Client: A protein surface that mixes charged groups and amides with aromatic rings poses a problem: a binder has to cover the greasy parts while compensating any polar group it pulls away from water. My target, a HEPN domain-containing protein from Oscillatoriaceae, has such a surface.

The target sequence, possibly one domain of the protein, is MIHAGISELRRAFHAHRNAATKTSGITYYLLLFYAAECGLKSIYLKENNLQKTDLIQDQAMLSQYGHNLNTWVKQVNTYPNKIEEAPHFHIEDGSNLDISKAHQAWRYGVRIKEEDEQKLVKWLENLCNWIKGNI

My starting minibinder, 90 residues long, is SAAEEFARALRFFERRFQRMLERLEDGDEDDDTFEYYKRNFYHFIADIPKDFDIDDDSELGRLIRRIERLIKRAEKKMRELKRRRRRRSQ

Consultant: Computation alone decides here whether a replacement strengthens binding, weakens it or leaves it alone, and the structures too are modelled, not measured. Each variant is made from the best design so far, the incumbent, and compared with it.

Client: What does Arg16 to Gln do, in the binder's first helix?

Consultant: It scores below the start. A positive side chain becomes a shorter, neutral amide, but neither design has a reliable placement on the target, so contacts cannot explain the drop.

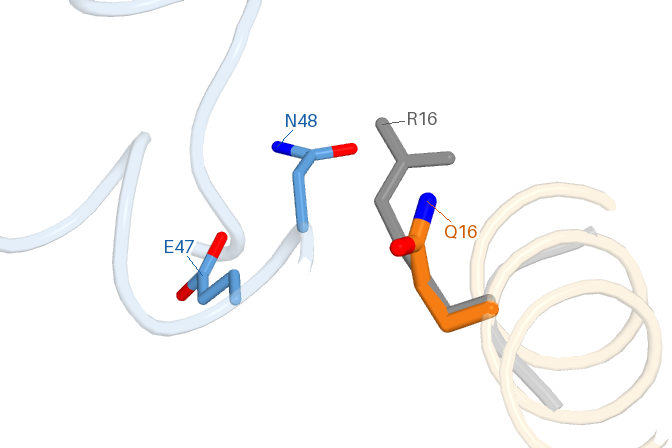
Arg16 to Gln near target Glu47 and Asn48, with the old binder laid onto the new pose, the old side chain gray, the new one orange and target residues blue. In every panel, a dashed line is a polar contact in that particular model; the text follows the consensus of the predictions, so the two can differ.

Client: And Phe12 to Gly, in the same helix?

Consultant: Predicted binding is weaker. Glycine removes the ring and tends to loosen helices, either of which might matter, though the placement remains uncertain.

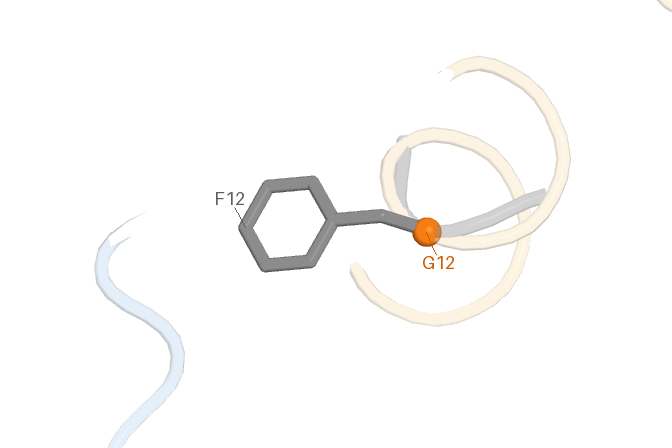
Phe12 to Gly in overlay, with no target residue close enough to draw.

Client: What about Ala9 to Leu in the first helix, with Tyr37 to His in the second?

Consultant: That is a poorer predicted binder. One position gains greasy bulk and the other gets a smaller, more polar ring. Without a dependable pose, I can blame neither individually.

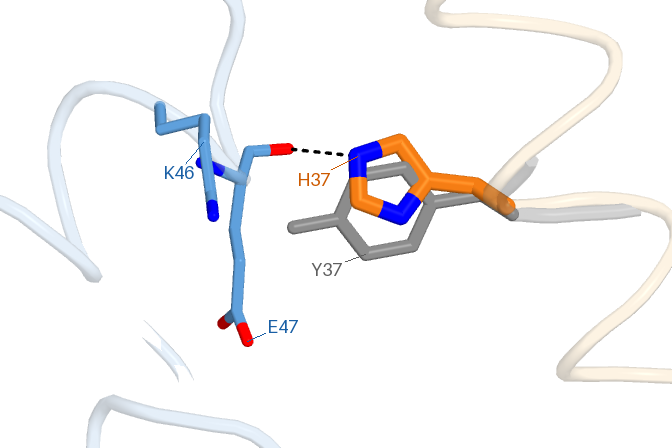
Tyr37 to His in overlay, beside target Lys46 and Glu47.

Client: Tyr36 to Gln, in the second helix?

Consultant: It scores below the start. A flexible amide replaces an aromatic ring, and there is still no trustworthy interface to interpret.

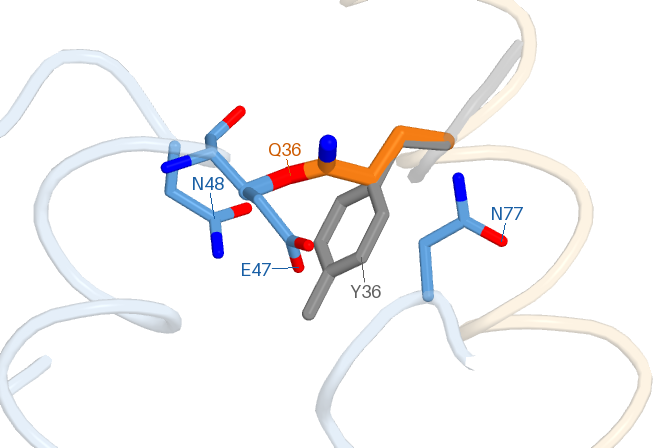
Tyr36 to Gln in overlay, with target Glu47, Asn48 and Asn77.

Client: Suppose Ala9 to Asp is paired with Tyr37 to Leu.

Consultant: The pair weakens predicted binding. It adds a negative charge and removes a ring, without settling where the binder sits.

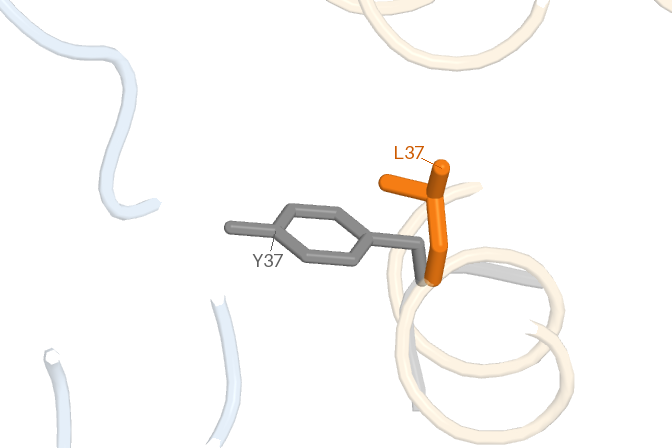
Tyr37 to Leu in overlay, with no target residue within drawing range.

Client: How does Arg16 to Tyr fare?

Consultant: It makes a poorer predicted binder, again with an unresolved pose. Neither an amide nor a phenol improves on arginine in this background.

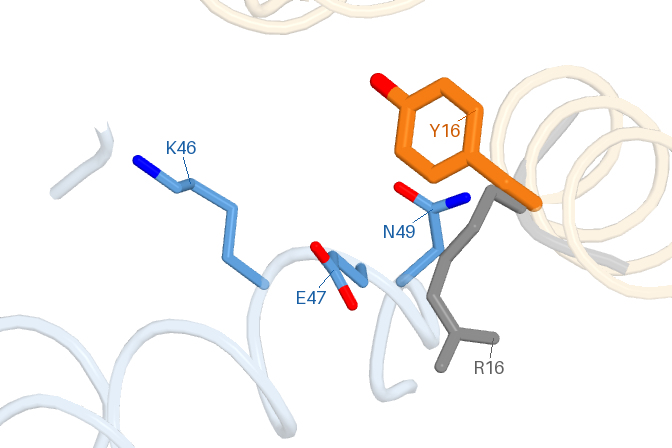
Arg16 to Tyr in overlay, near target Lys46, Glu47 and Asn49.

Client: Phe13 to Leu in the first helix, together with Tyr36 to His?

Consultant: This variant scores below the start. Both side chains shrink, but the modelled docking is too uncertain to say why that hurts.

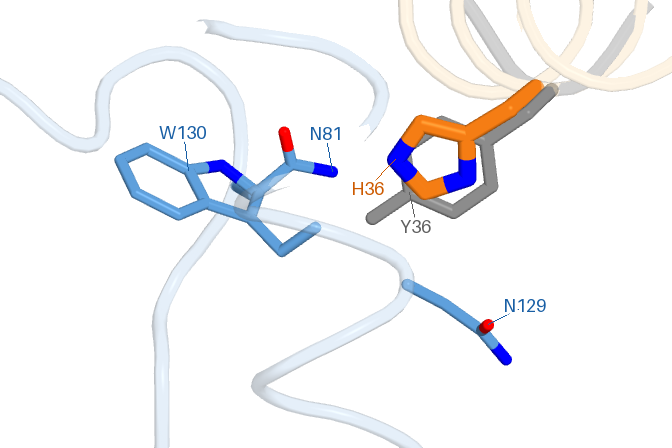
Tyr36 to His in overlay, with target Asn81, Asn129 and Trp130.

Client: What comes of Ala9 to Ser?

Consultant: Weaker predicted binding, so the start remains the incumbent. Serine adds a hydroxyl and favors helices less than alanine, but no reliable contacts support either explanation.

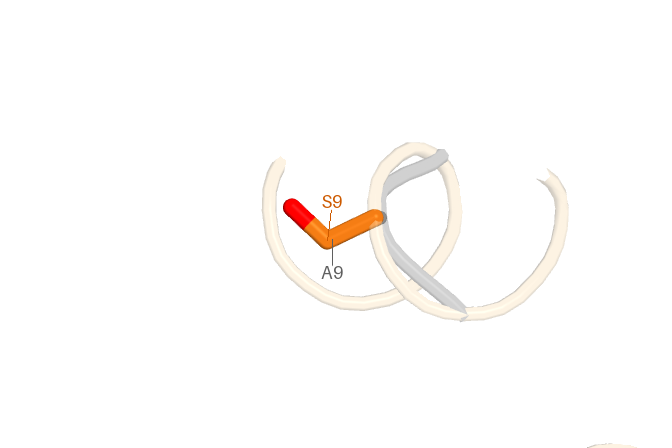
Ala9 to Ser in overlay, with no target residue near enough to show.

Client: And Phe12 to Tyr?

Consultant: It is a far better predicted binder and becomes the incumbent. The binder now takes a well-defined position, with Tyr12 resting against target Pro80 and Asn134 and hydrogen bonding to Asn81 and Asn134.

The only addition is a hydroxyl, which can both donate and accept hydrogen bonds and so suits asparagine amides. I infer that it fixes the ring in one place, linking a target loop to a target helix.

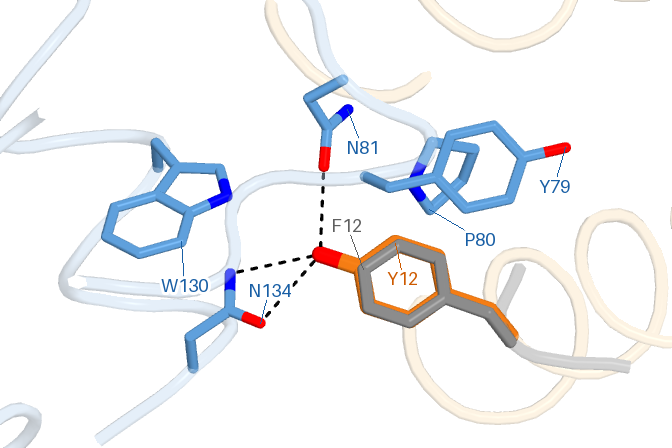
Phe12 to Tyr among target Tyr79, Pro80, Asn81, Trp130 and Asn134.

Client: With Tyr12 kept, what do Phe13 to Tyr and Tyr37 to Phe do?

Consultant: Predicted binding is far stronger, and both pass into the incumbent. Tyr13 keeps the old ring's contact with target Pro80 and adds a hydrogen bond to Asn81. Phe37 still lies against target Trp130 and Gly133, but gives up tyrosine's hydrogen bonds to Asn134 and the Trp130 backbone.

A hydroxyl thus appears on one ring and leaves another. Either replacement, or both, could account for the gain.

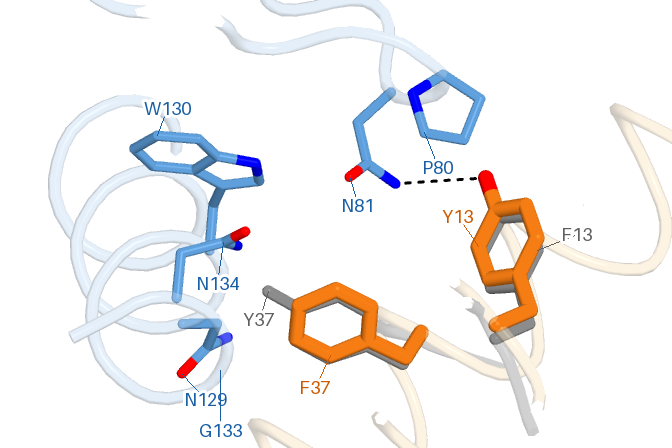
Tyr37 to Phe and Phe13 to Tyr, with target Pro80, Asn81, Trp130, Gly133 and Asn134.

Client: What happens with Phe37 to Val?

Consultant: It scores far below the incumbent. Where phenylalanine covers target Trp130 and Gly133, valine leaves the binder with no dependable pose. Glycine has no side chain, so a broad ring can lie close to the helix there, and short, branched valine probably cannot span that patch.

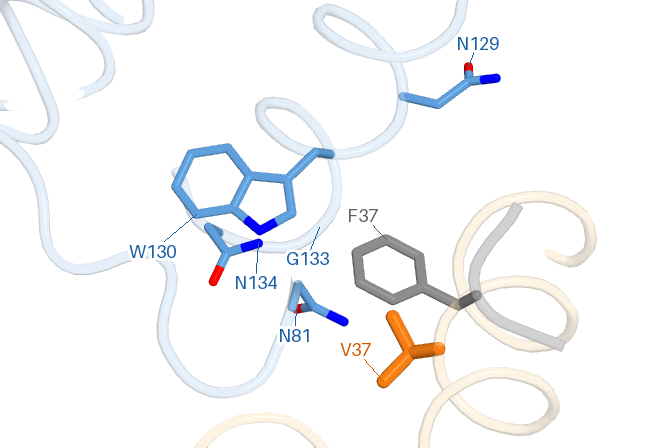
Phe37 to Val, facing target Asn81, Asn129, Trp130, Gly133 and Asn134.

Client: Tyr13 to Phe with Arg19 to Phe, both in the first helix?

Consultant: That is a far poorer predicted binder. Phe13 still meets target Pro80 but loses the hydrogen bond to Asn81. Arg19 only grazes target Gly133, and Phe19 finds no lasting partner. The missing hydroxyl is a plausible cause, though trading a charge for an unpartnered greasy ring could also cost something.

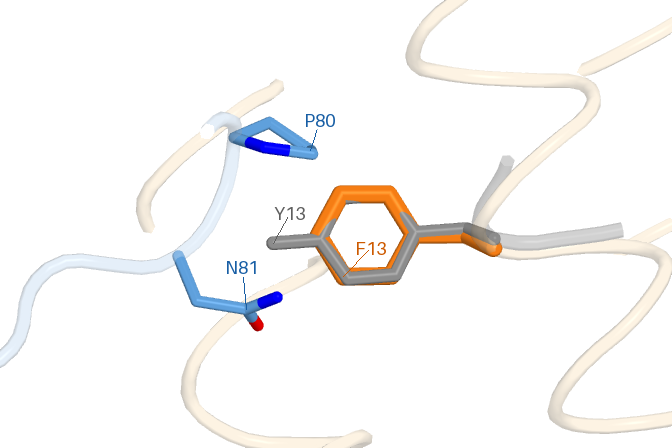
Tyr13 to Phe beside target Pro80 and Asn81.

Client: How about Phe37 to Leu?

Consultant: Predicted binding is far weaker. The ring against target Trp130 and Gly133 is gone, and the placement becomes uncertain. Leucine is larger than valine and comfortable in helices, so the two results suggest that this patch needs a flat aromatic face, beyond mere hydrophobicity.

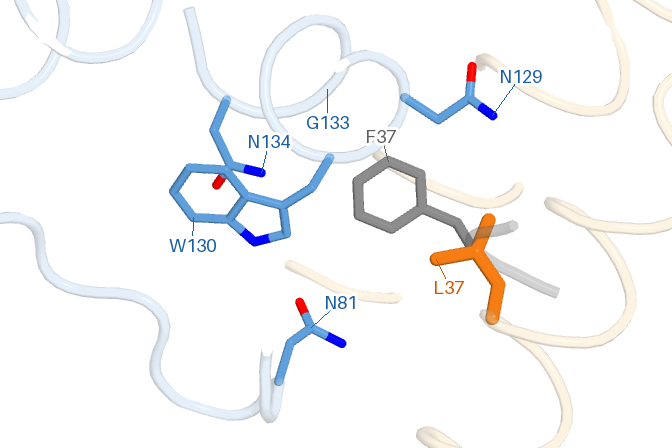
Phe37 to Leu, facing target Asn81, Asn129, Trp130, Gly133 and Asn134.

Client: Glu5 to Lys in the first helix, plus Asp32 to Asn in the second?

Consultant: It scores about level with the incumbent, and neither replacement is kept. Lys5 stays against target Tyr79 without glutamate's hydrogen bond, while Asn32 preserves the backbone hydrogen bond to target Asn129. Elsewhere, binder Arg16 stops leaning on target Gly133. Unless opposing effects cancel, neither acid seems essential, and a bond made through the backbone can reasonably survive a new side chain.

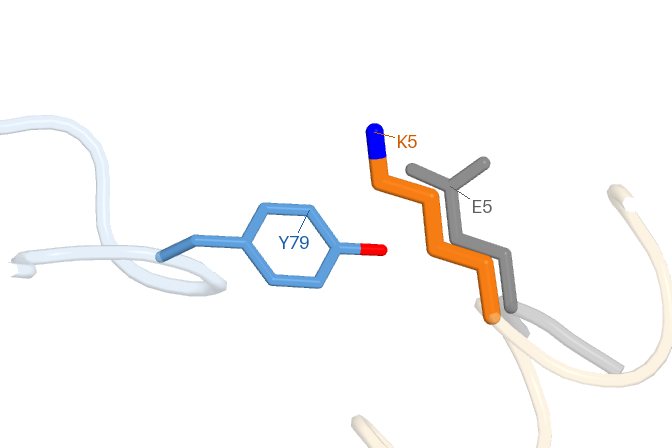
Glu5 to Lys next to target Tyr79.

Client: What of Arg16 to Leu, with Thr33 to Asp in the second helix?

Consultant: The result is a poorer predicted binder. Leu16 still touches target Gly133 but cannot make arginine's hydrogen bond to its backbone. Asp33 loses threonine's hydrogen bonds to target Arg17 and Asn129, though it lies against Asn129 and Lys132 and forms a salt bridge with the lysine.

Other contacts appear too: a backbone hydrogen bond from binder Asp30 to target Lys132, a salt bridge from binder Asp32 to target Arg17, and binder Phe37 against target Asn81. Perhaps these fail to repay the lost hydrogen bonds, since salt bridges near water often contribute little, but the two replacements cannot be separated.

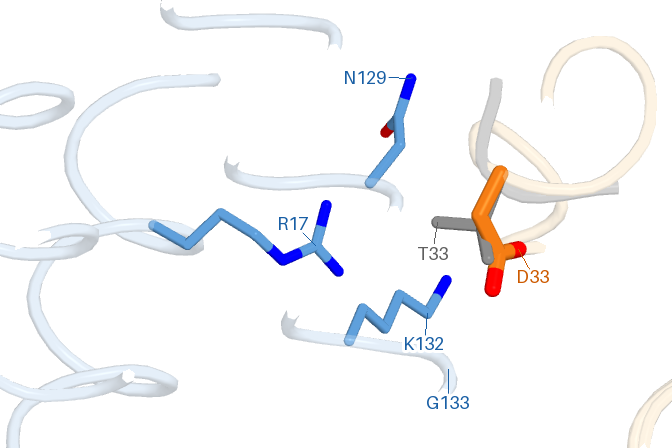
Thr33 to Asp among target Arg17, Asn129, Lys132 and Gly133.

Client: And Asp32 to Asn combined with Phe37 to Tyr?

Consultant: It scores below the incumbent. Asn32 keeps the backbone bond to target Asn129. Tyr37 retains the ring contacts and regains its hydrogen bonds to target Asn134 and the Trp130 backbone, and binder Asn40 gains one to target Asn81.

Those contacts alone do not explain a decline. Since Asn32 also occurs in the variant that scores level, I suspect the hydroxyl, which may cost more to strip of water than its bonds return.

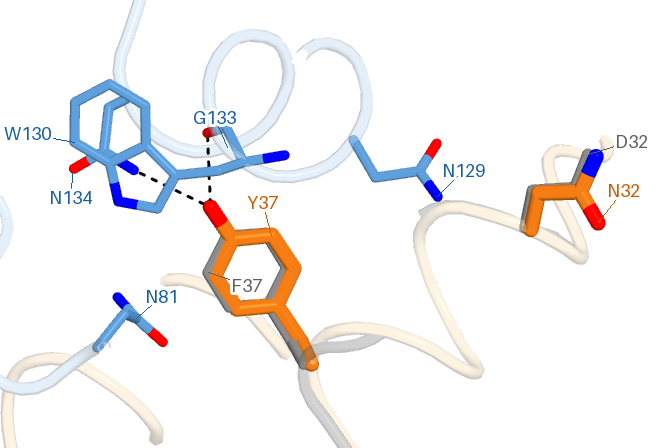
Phe37 to Tyr and Asp32 to Asn, with target Asn81, Asn129, Trp130, Gly133 and Asn134.

Client: What about Arg23 to Trp in the first helix and Asn40 to Gln in the second?

Consultant: Predicted binding is stronger, making this the incumbent. Arg23 holds a positive charge near target Lys132, whereas Trp23 nestles against that lysine, which also gains a salt bridge with Asp28 in the binder's loop. Gln40, longer by a methylene, settles against target Asn81, which Asn40 only brushes. Relieved repulsion and closer packing are both plausible contributors, in unknown proportion.

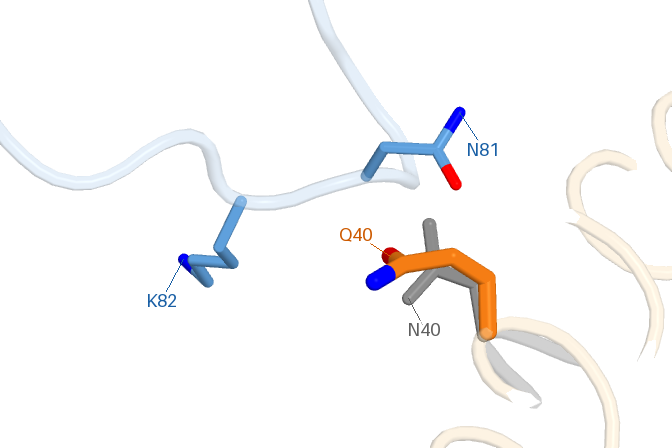
Asn40 to Gln beside target Asn81 and Lys82.

Client: Which design comes out best overall?

Consultant: That one, a far better predicted binder than the start, with a confidently modelled interface. It carries Phe12 to Tyr, Phe13 to Tyr, Arg23 to Trp, Tyr37 to Phe and Asn40 to Gln.

Its sequence is SAAEEFARALRYYERRFQRMLEWLEDGDEDDDTFEYFKRQFYHFIADIPKDFDIDDDSELGRLIRRIERLIKRAEKKMRELKRRRRRRSQ

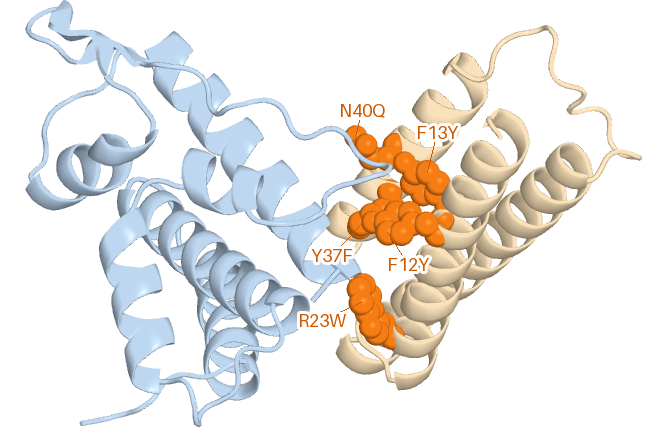
The whole final complex, with the target pale blue, the binder pale orange and side chains that differ from the start as orange spheres.

Client: So what does this target want from a binder?

Consultant: The predictions favor aromatic rings with selectively placed hydroxyls. The clearest cases are binder Tyr12, joining target Pro80, Asn81 and Asn134, and a ring at binder position 37 over target Trp130 and Gly133. Paired replacements suggest phenylalanine over tyrosine there, along with Tyr13 and Gln40 at target Asn81 and Trp23 against target Lys132. They also favor keeping the hydrogen bonds of binder Arg16 and Thr33, while positions 5 and 32 appear more tolerant.

The predictions argue against valine or leucine at position 37 and, more tentatively, against dropping the Tyr13 hydroxyl or placing a positive charge beside target Lys132. Avoid choosing a side chain simply because it adds hydrogen bonds or salt bridges, since variants here gain them and still score below the incumbent.